# Changing an antibody Fv against DnaJ homolog subfamily B member 9

The target was DnaJ homolog subfamily B member 9, possibly a single domain of it: MGKDYYNVLGIQKGATEDEIKKAYRKQALRYHPDKNKSPKAEDKFKEIAEAYDVLSDPKKKDVYDRFGEEGTCSVDQTQHVVIKSDE

The starting antibody Fv, numbered sequentially along each chain, was: VH: QVQLVESGGGVVQPGRSLRLSCAASGFTFSKKDMHWVRQAPGKGLEWVAIIGSDGGNKYYADSVKGRFTISRDNSKNTLHLQMNSLRAEDTAIYYCARDRRLEGMIFGDFVMDVWGQGTTVTVSS VL: QSVLTQPPSVSEAPRQRVTISCSGSSSIMRSADINWYQQFPGKAPKLLIYYNDERASGVSDRFSGSKSGTSASLAISGLQSEDEAYYYCAASKIRIPDVVFGGGTKLTVL

Structure prediction before any mutation:
């Protein structure tokens, strides 16, 4: 069973692009290794970054919302699509 | 005390070069992205360039691309701006600024939370 | 080049409230974060507001920011003579490597 990326960010499915961004900032700061010296902080920080990487990319988000983490991992591992910004 | 101090400004003729420096203290310089921002006399602020904390991720405004090079020396806590082929429109006060972004967060979303006092560059015949 | 539009000047009496607007095209403003900088004559800029509505450390709660659609605003309540300065908005986005400044607004306290 894969991770629930919305739960990792503390938001609900259907969140807007701006809500996802604000959740990322909040959670990333909470567990940032410079701000949080808990042994769990680094793992949480990486998990939060992973969640945002998927939910902030329209293509990855669409696959994830349809097929869950296993769908995004399979696409990522076998046919990794690099979504380049314009430039 | 967090501090940024620019130097290297002066009066030069068009077509000449100048190298600006910015000395940083009071924070871990090697973990912070850094900017150059300029302000022509009586005008507003214009973003010039950014360099990532490790010396990569260099980006420039179109107005200076190809003429200016941003660099940093993390062992000396200094930021630099090499300005070649200077033009009259490059006349400005040049500020260095620290970005708020913490190391490891996704790049972009820039917030300049600490500014130096600036160094003046005048390009005139 | 992208442009953020601010009124060139605003003025208001002491103890009143003023707003300074910042607007741009949808291509600049959609999903952008707006920061606000204060600059006194002859001095370096100082960060006031970041991420649209977050006050920087040490900034009075008389200053507040907001963003709606393609427009952002800086509000200053309880105006004081020491608020007389230039105010700049700036836009930035995650993963976009540049910053766009507005033209600046001169605030005069009457």
């Amino acid at each position: 069973m894969g991770k629930d990326y919305y739960n990792v960010l503390g938001i609900q499915k259907g969140a807007t692009e701006d809500e996802i961004k604000k959740a990322y900032r909040k959670q990333a700061l909470r567990y940032h290794p410079d701000k949080n010296k808990s042994p769990k902080a680094e793992d949480k920080f990486k998990e939060i970054a992973e969640a945002y990487d998927v939910l902030s990319d329209p293509k990855k988000k669409d696959v994830y919302d349809r097929f869950g983490e296993e769908g995004t991992c399979s696409v990522d591992q076998t046919q990794h699509v690099v979504i380049k910004s314009d430039e | 005390q967090v501090q940024l101090v620019e130097s290297g400004g002066g009066v030069v003729q068009p077509g000449r070069s100048l190298r600006l420096s910015c000395a940083a203290s009071g924070f871990t310089f090697s973990k912070k992205d850094m900017h150059w921002v300029r302000q022509a006399p009586g005008k507003g602020l214009e973003w010039v360039a950014i360099i990532g904390s490790d010396g990569g991720n260099k980006y420039y405004a179109d107005s200076v691309k190809g003429r200016f090079t941003i660099s940093r020396d993390n062992s000396k806590n200094t930021l630099h701006l090499q300005m070649n082929s200077l033009r009259a429109e490059d006349t400005a006060i040049y500020y260095c600024a620290r970005d708020r972004r913490l190391e490891g967060m996704i790049f972009g979303d820039f917030v300049m939370d600490v500014w130096g006092q600036g160094t003046t560059v005048t390009v005139s015949s | 080049q992208s442009v953020l539009t601010q009124p060139p000047s605003v003025s208001e009496a002491p103890r009143q409230r003023v707003t300074i607007s910042c607007s741009g095209s949808s291509s600049i403003m959609r999903s952008a974060d707006i920061n606000w900088y204060q600059q006194f004559p002859g001095k370096a800029p100082k960060l006031l507001i970041y991420y649209n509505d977050e006050r920087a450390s040490g900034v009075s709660d008389r200053f507040s920011g907001s963003k709606s659609g393609t427009s952002a605003s800086l509000a200053i309540s309880g105006l004081q003579s020491e608020d007389e300065a230039y105010y700049y908005c700036a836009a930035s986005k995650i993963r976009i490597p540049d910053v766009v400044f507005g033209g600046g607004t001169k605030l005069t306290v009457l």

All structures and changes in binding described here were predicted, not measured.

## 1. Heavy-chain G108T, light-chain S31K and I94T

Together, heavy-chain G108T and light-chain S31K and I94T were predicted to be favorable for binding. In CDR-H3, G108 had made no lasting contact, whereas threonine lay against target K21, Y24 and Y52 and hydrogen-bonded to target R25. Its methyl and hydroxyl groups suit such a partly greasy, partly polar surface.

Light-chain position 31 kept its backbone hydrogen bond to target K21 but lost a hydrogen bond to target E17, and position 94 left target Y52. As the pose shifted, heavy-chain M105 traded target Y24 for H32, heavy-chain I106 reached target A49, and light-chain R95 lost its salt bridge to target D53. T108 plausibly helped, but was not tested alone. All three changes were kept.

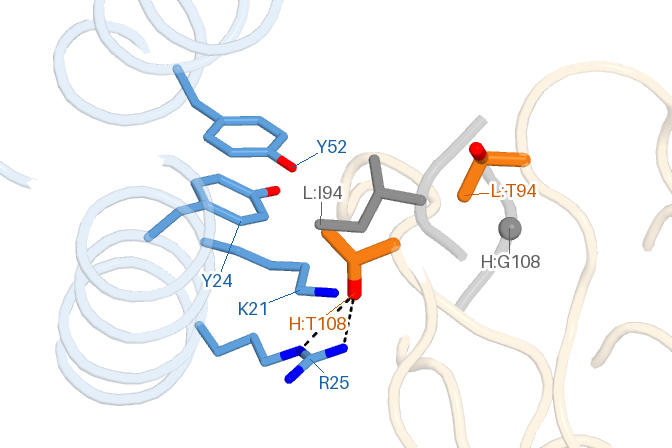
Heavy-chain G108T and light-chain I94T near target K21, Y24, R25 and Y52, with old side chains gray, new ones orange and target residues blue. Throughout, dashed lines are the polar contacts of just the one model drawn; the text follows the consensus of the predictions, so the two can differ.

## 2. Heavy-chain F107Q, light-chain N52H

For heavy-chain F107Q with light-chain N52H, the computed outcome against the best design so far was a gain. Neither residue at position 107 held a steady contact. In CDR-L2, N52 had grazed target K22, and histidine grazed target D18 as well. The pose shifted again, but these faint contacts did not explain the improvement. Both changes were carried forward.

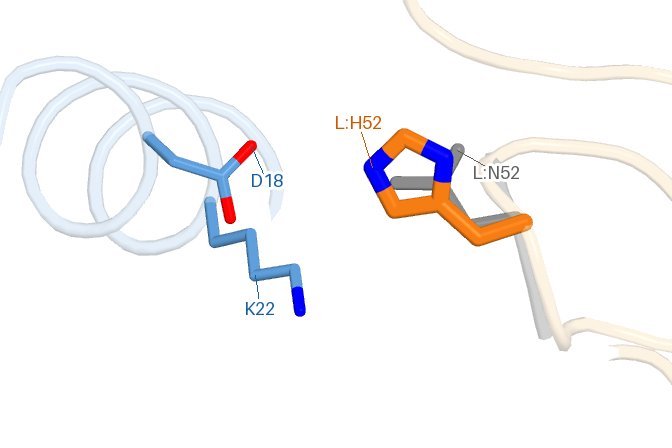
Light-chain N52H beside target D18 and K22.

## 3. Heavy-chain K31N, L102F and D109L

The variant with heavy-chain K31N, L102F and D109L was predicted to bind far worse. K31 had brushed target D34, L102 had rested against target H32, and D109 had formed a salt bridge with target R25. No reliable pose emerged for the variant. Leucine cannot pair with arginine's charge, which suggested one cause among the three changes.

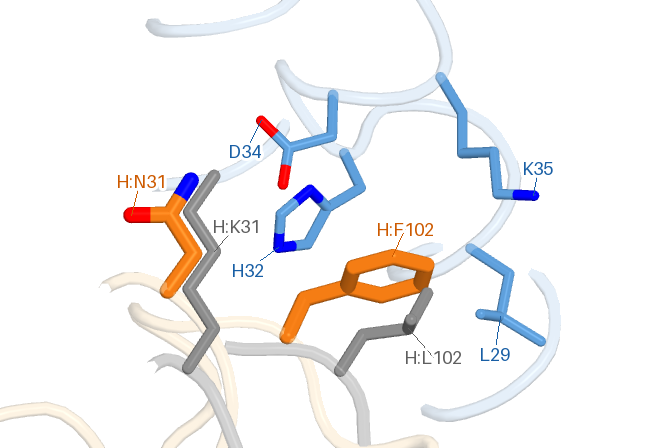
Heavy-chain L102F and K31N with target L29, H32, D34 and K35.

## 4. Heavy-chain I106F and T108R, light-chain Y51N

In predicted binding, heavy-chain I106F and T108R with light-chain Y51N made the antibody far inferior to the best design so far. I106 had nestled against target Y24, A49 and Y52, and light-chain Y51 against target R25. The variant could not be placed with confidence. Phenylalanine may have crowded the I106 site, while arginine at 108 would bring positive charge toward target K21 and R25.

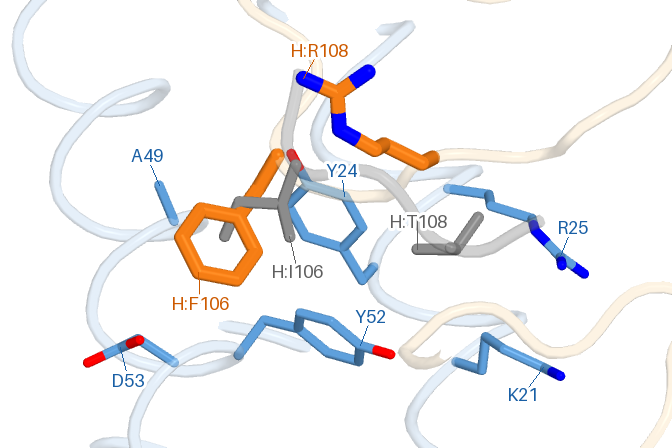
Heavy-chain I106F and T108R laid onto the earlier pose, near target K21, Y24, R25, A49 and Y52.

## 5. Heavy-chain T108N, light-chain D33G

The modelled effect of heavy-chain T108N with light-chain D33G was strongly negative. D33, in CDR-L1, had formed salt bridges with target K21 and R25, despite lying near the like-charged target D18. Glycine can make neither bridge, and asparagine lacks threonine's methyl group for packing. Either loss could have contributed, and the pose was left uncertain.

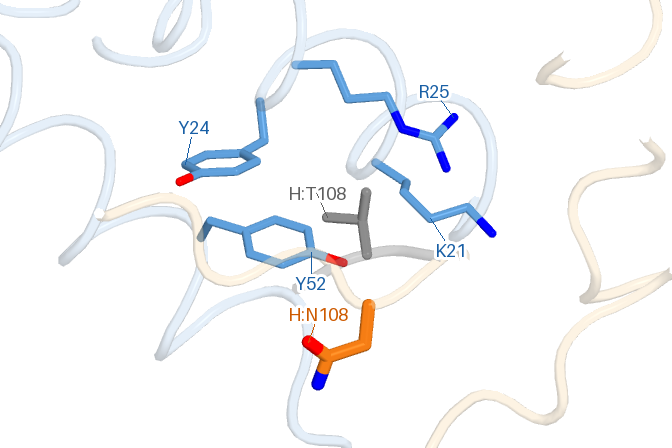
Heavy-chain T108N laid onto the earlier pose, near target K21, Y24, R25 and Y52.

## 6. Heavy-chain T108I, light-chain D33T

With heavy-chain T108I and light-chain D33T, predicted affinity fell. Isoleucine lay against target Y24 and R25, but lost threonine's hydrogen bond and its packing with target K21 and Y52. Light-chain T33 only skimmed target K21, with both salt bridges gone. New contacts from heavy-chain M105 to target L29 and light-chain T94 to target K21 apparently did not compensate.

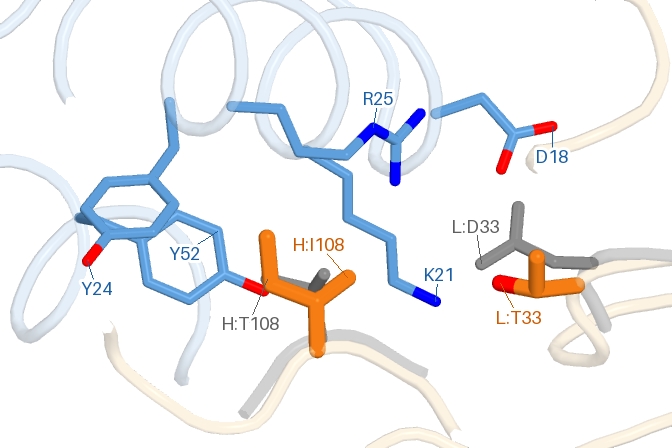
Heavy-chain T108I and light-chain D33T with target D18, K21, Y24, R25 and Y52.

## 7. Heavy-chain G104L, light-chain D33Y

Heavy-chain G104L with light-chain D33Y was computed to be highly unfavorable for binding. G104 had lightly touched target Y24 and F45, and the variant had no dependable pose. Glycine fits tight spaces and permits unusual backbone turns, so leucine may have disturbed CDR-H3. Tyrosine also removed the charge that had paired with target K21 and R25.

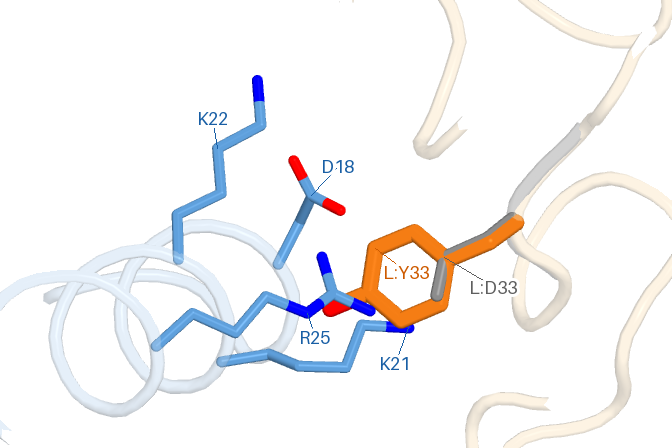
Light-chain D33Y laid onto the earlier pose, near target D18, K21, K22 and R25.

## 8. Heavy-chain D109Y, light-chain K31S and T94L

The predicted outcome for heavy-chain D109Y with light-chain K31S and T94L was a large loss. Y109 still lay against target R25, but without a salt bridge. Light-chain S31 retained the backbone hydrogen bond to target K21, and L94 lost threonine's faint touch on target Y52. The missing charge pair was the clearest difference, though it was not isolated.

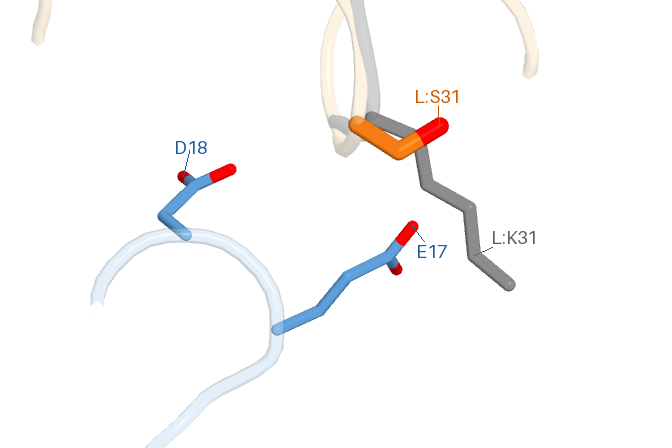
Light-chain K31S near target E17 and D18.

## 9. Heavy-chain T108E, light-chain D33K and R95N

Carrying heavy-chain T108E and light-chain D33K and R95N, the antibody was expected to bind much more weakly. Light-chain R95 had by now regained its salt bridge to target D53 and hydrogen-bonded to target S56. The variant gave no trustworthy pose. Lysine at 33 would put positive charge beside target K21 and R25, and glutamate at 108 evidently did not rescue the combination.

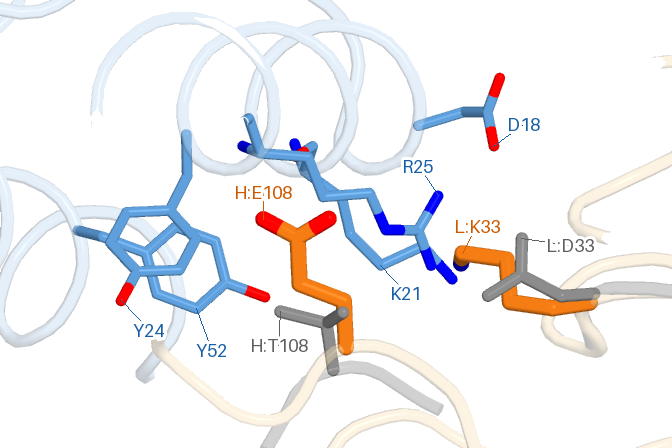
Heavy-chain T108E and light-chain D33K laid onto the earlier pose, near target D18, K21, Y24, R25 and Y52.

## 10. Heavy-chain E103L and Q107R

Heavy-chain E103L and Q107R made the antibody superior to the best design so far in modelled binding. Position 103 kept its hydrogen bond to target H32, which used the backbone and so did not require glutamate. Position 107 still had no stable contact. Heavy-chain T108, however, gained a backbone hydrogen bond to target R25, suggesting an indirect effect on how the loop sat. Both changes were retained.

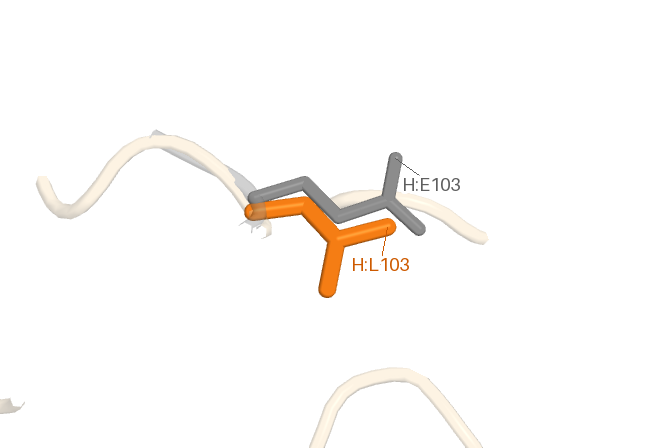
Heavy-chain E103L, with the old binder laid onto the new pose and no target residue close enough to draw.

## 11. Heavy-chain T108F, light-chain Y51W

The effect of heavy-chain T108F with light-chain Y51W on predicted binding was negative. Phenylalanine covered target K21, Y24, R25 and Y52 but lost both hydrogen bonds to R25. Tryptophan leaned on target R25 as tyrosine had, and light-chain D33 no longer sat close to target D18. Larger rings seemed a poor exchange for threonine's polar contacts.

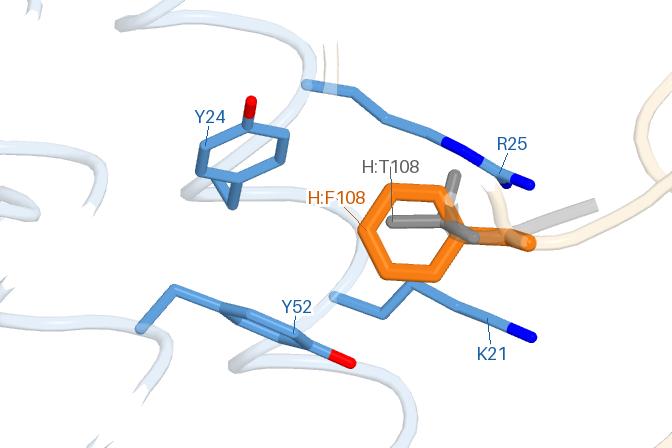
Heavy-chain T108F with target K21, Y24, R25 and Y52.

## 12. Heavy-chain T108G, light-chain K31S and I96S

When heavy-chain T108G and light-chain K31S and I96S were introduced, computed affinity dropped sharply. Glycine lost all of threonine's steady contacts. Light-chain K31, which now formed a salt bridge with target E17, gave way to a serine with a backbone hydrogen bond to target K21. Light-chain S96 grazed target I83, where isoleucine had held no contact. The pose shifted, returning heavy-chain M105 to target Y24. Two changes undid parts of the first variant, supporting their joint value without separating them.

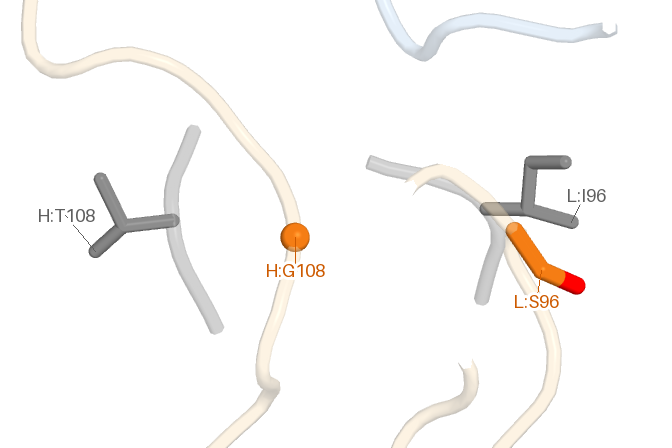
Heavy-chain T108G and light-chain I96S, with the old binder laid onto the new pose and no target residue close enough to draw.

## 13. Heavy-chain I106H, light-chain H52Y

Heavy-chain I106H with light-chain H52Y was unfavorable for predicted binding. H106 preserved isoleucine's contacts with target Y24, A49 and Y52 and added a hydrogen bond to the A49 backbone. Light-chain Y52 packed against target K22 and hydrogen-bonded to it, where histidine had only brushed past. The pose shifted, and the added contacts did not explain the loss. Burying polar histidine on a hydrophobic patch may have carried a cost.

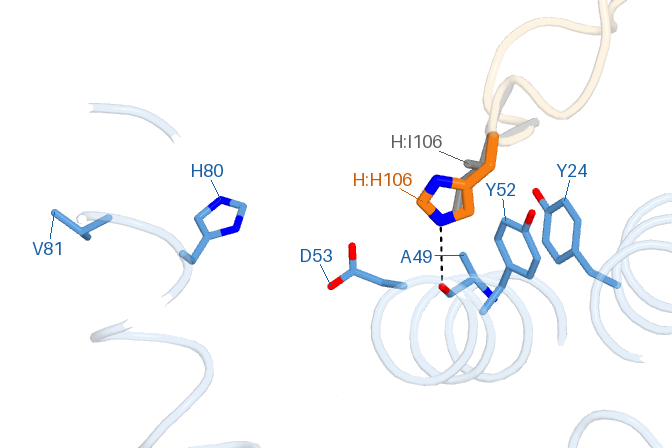
Heavy-chain I106H with target Y24, A49, Y52 and D53.

## 14. Heavy-chain G104S, light-chain Y51S

Against the best design so far, the modelled outcome for heavy-chain G104S with light-chain Y51S was a steep loss. G104 had just reached target F45, and Y51 had supported target R25. The new pose was unreliable. Even serine might have been too much for position 104, but removing the ring beside the target arginine was also a plausible cause.

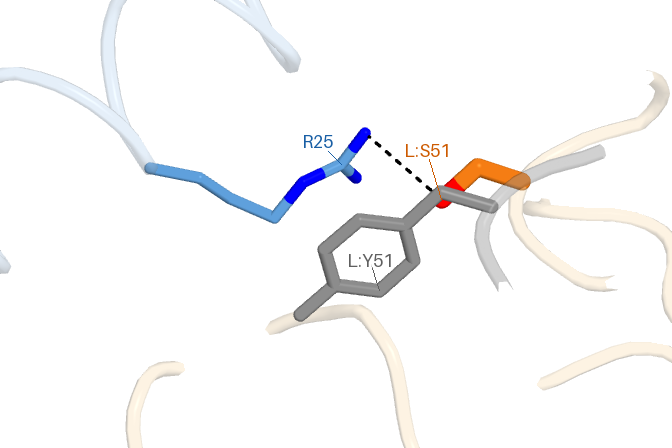
Light-chain Y51S beside target R25.

## 15. Heavy-chain L102S and G104F, light-chain R95S

The variant combining heavy-chain L102S and G104F with light-chain R95S was predicted to bind far less well. It yielded no credible pose. Serine removed the leucine that had rested on target H32, and phenylalanine added bulk near target F45. Light-chain R95 had no steady contact at this stage, so the heavy-chain changes were the likelier causes.

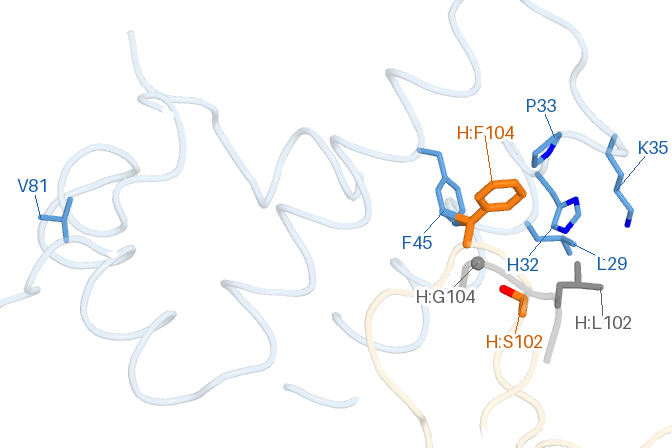
Heavy-chain L102S and G104F near target L29, H32, P33, K35 and F45.

## 16. Heavy-chain G104V, light-chain D33T

In computed binding, heavy-chain G104V with light-chain D33T left the antibody far below the best design so far. No pose could be trusted. D33T removed the charge facing target K21 and R25, but had appeared in variant 6 with a smaller loss and a defined pose. That pointed toward valine disrupting the loop near target F45, although the backgrounds differed.

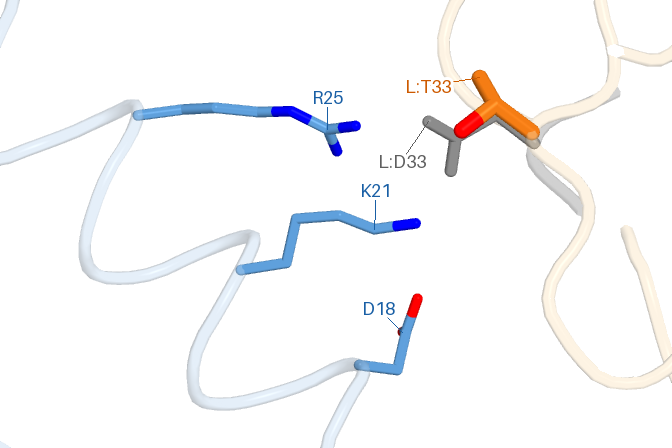
Light-chain D33T laid onto the earlier pose, near target D18, K21 and R25.

## 17. Heavy-chain I106P, light-chain K31S

Heavy-chain I106P with light-chain K31S had a strongly negative effect on predicted binding. I106 had combined hydrophobic packing with a backbone hydrogen bond to target Y24. Proline restricts the backbone and lacks an amide hydrogen, so it may have upset that arrangement. Serine also removed the charge paired with target E17. The variant's placement remained unresolved.

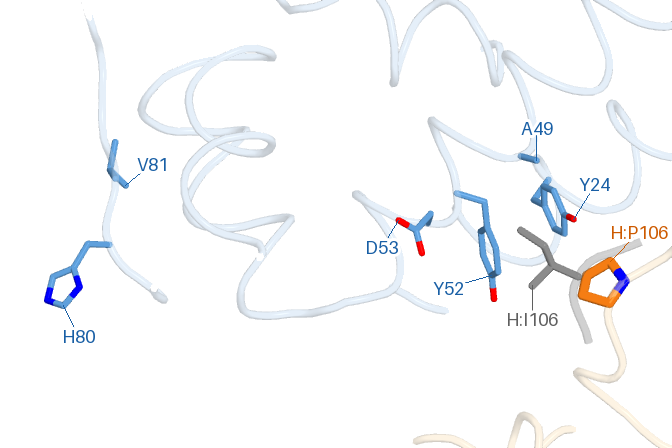
Heavy-chain I106P with target Y24, A49, Y52 and D53.

## 18. Heavy-chain N57E, light-chain Y51L and T94I

With heavy-chain N57E and light-chain Y51L and T94I, expected affinity declined. Positions 57 and 94 made no lasting contact before or after. Light-chain L51 spread across target K21, K22 and R25, where tyrosine had met only R25. Light-chain D33 gained packing with target K21, and light-chain E54 gained packing and a salt bridge with target K22. Heavy-chain T108, however, lost its backbone hydrogen bond to target R25, which may have outweighed those additions.

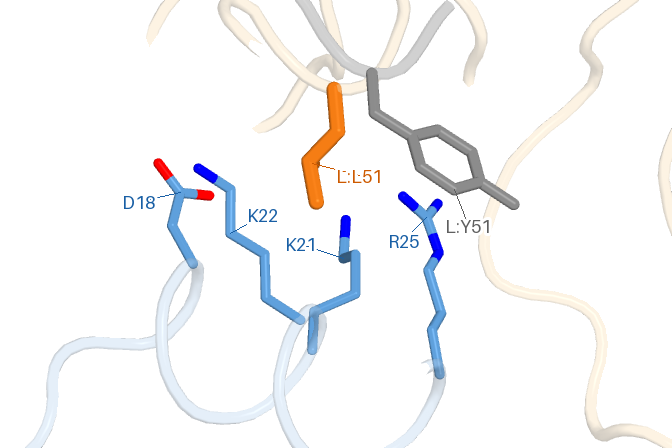
Light-chain Y51L with target D18, K21, K22 and R25.

## What the predictions favored

Variant 10 was the best overall, with far better predicted binding than the start and a confidently modelled interface. It carried heavy-chain E103L, F107R and G108T and light-chain S31K, N52H and I94T.

Its sequence was: VH: QVQLVESGGGVVQPGRSLRLSCAASGFTFSKKDMHWVRQAPGKGLEWVAIIGSDGGNKYYADSVKGRFTISRDNSKNTLHLQMNSLRAEDTAIYYCARDRRLLGMIRTDFVMDVWGQGTTVTVSS VL: QSVLTQPPSVSEAPRQRVTISCSGSSSIMRKADINWYQQFPGKAPKLLIYYHDERASGVSDRFSGSKSGTSASLAISGLQSEDEAYYYCAASKTRIPDVVFGGGTKLTVL

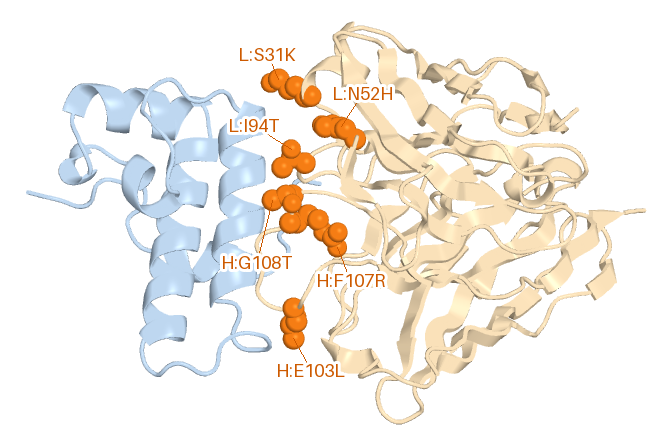
The final complex, with the target pale blue, the binder pale orange and side chains that differ from the start as orange spheres.

Because changes always came in groups, the preferences at single positions were inferences. Around helical target K21 and R25, the predictions favored acidic partners at light-chain D33 and heavy-chain D109, a tyrosine at light-chain 51, and a small side chain able to both pack and hydrogen-bond, threonine, at heavy-chain 108.

The target's hydrophobic surface suited aliphatic side chains: heavy-chain I106 against target Y24, A49 and Y52, and heavy-chain M105 against target A28, H32 and F45. Heavy-chain L102 and the backbone of 103 also held target H32. Lysines at position 31 of each chain completed the interface, the light-chain one pairing with target E17 and the heavy-chain one with target D34.

The predictions argued against removing either aspartate, replacing heavy-chain G104 or T108, or putting a ring at heavy-chain 106. Heavy-chain 103 and 107 tolerated new side chains. Extra contacts alone were no guarantee, and the favored design preserved the salt bridges and hydrogen bonds around target R25.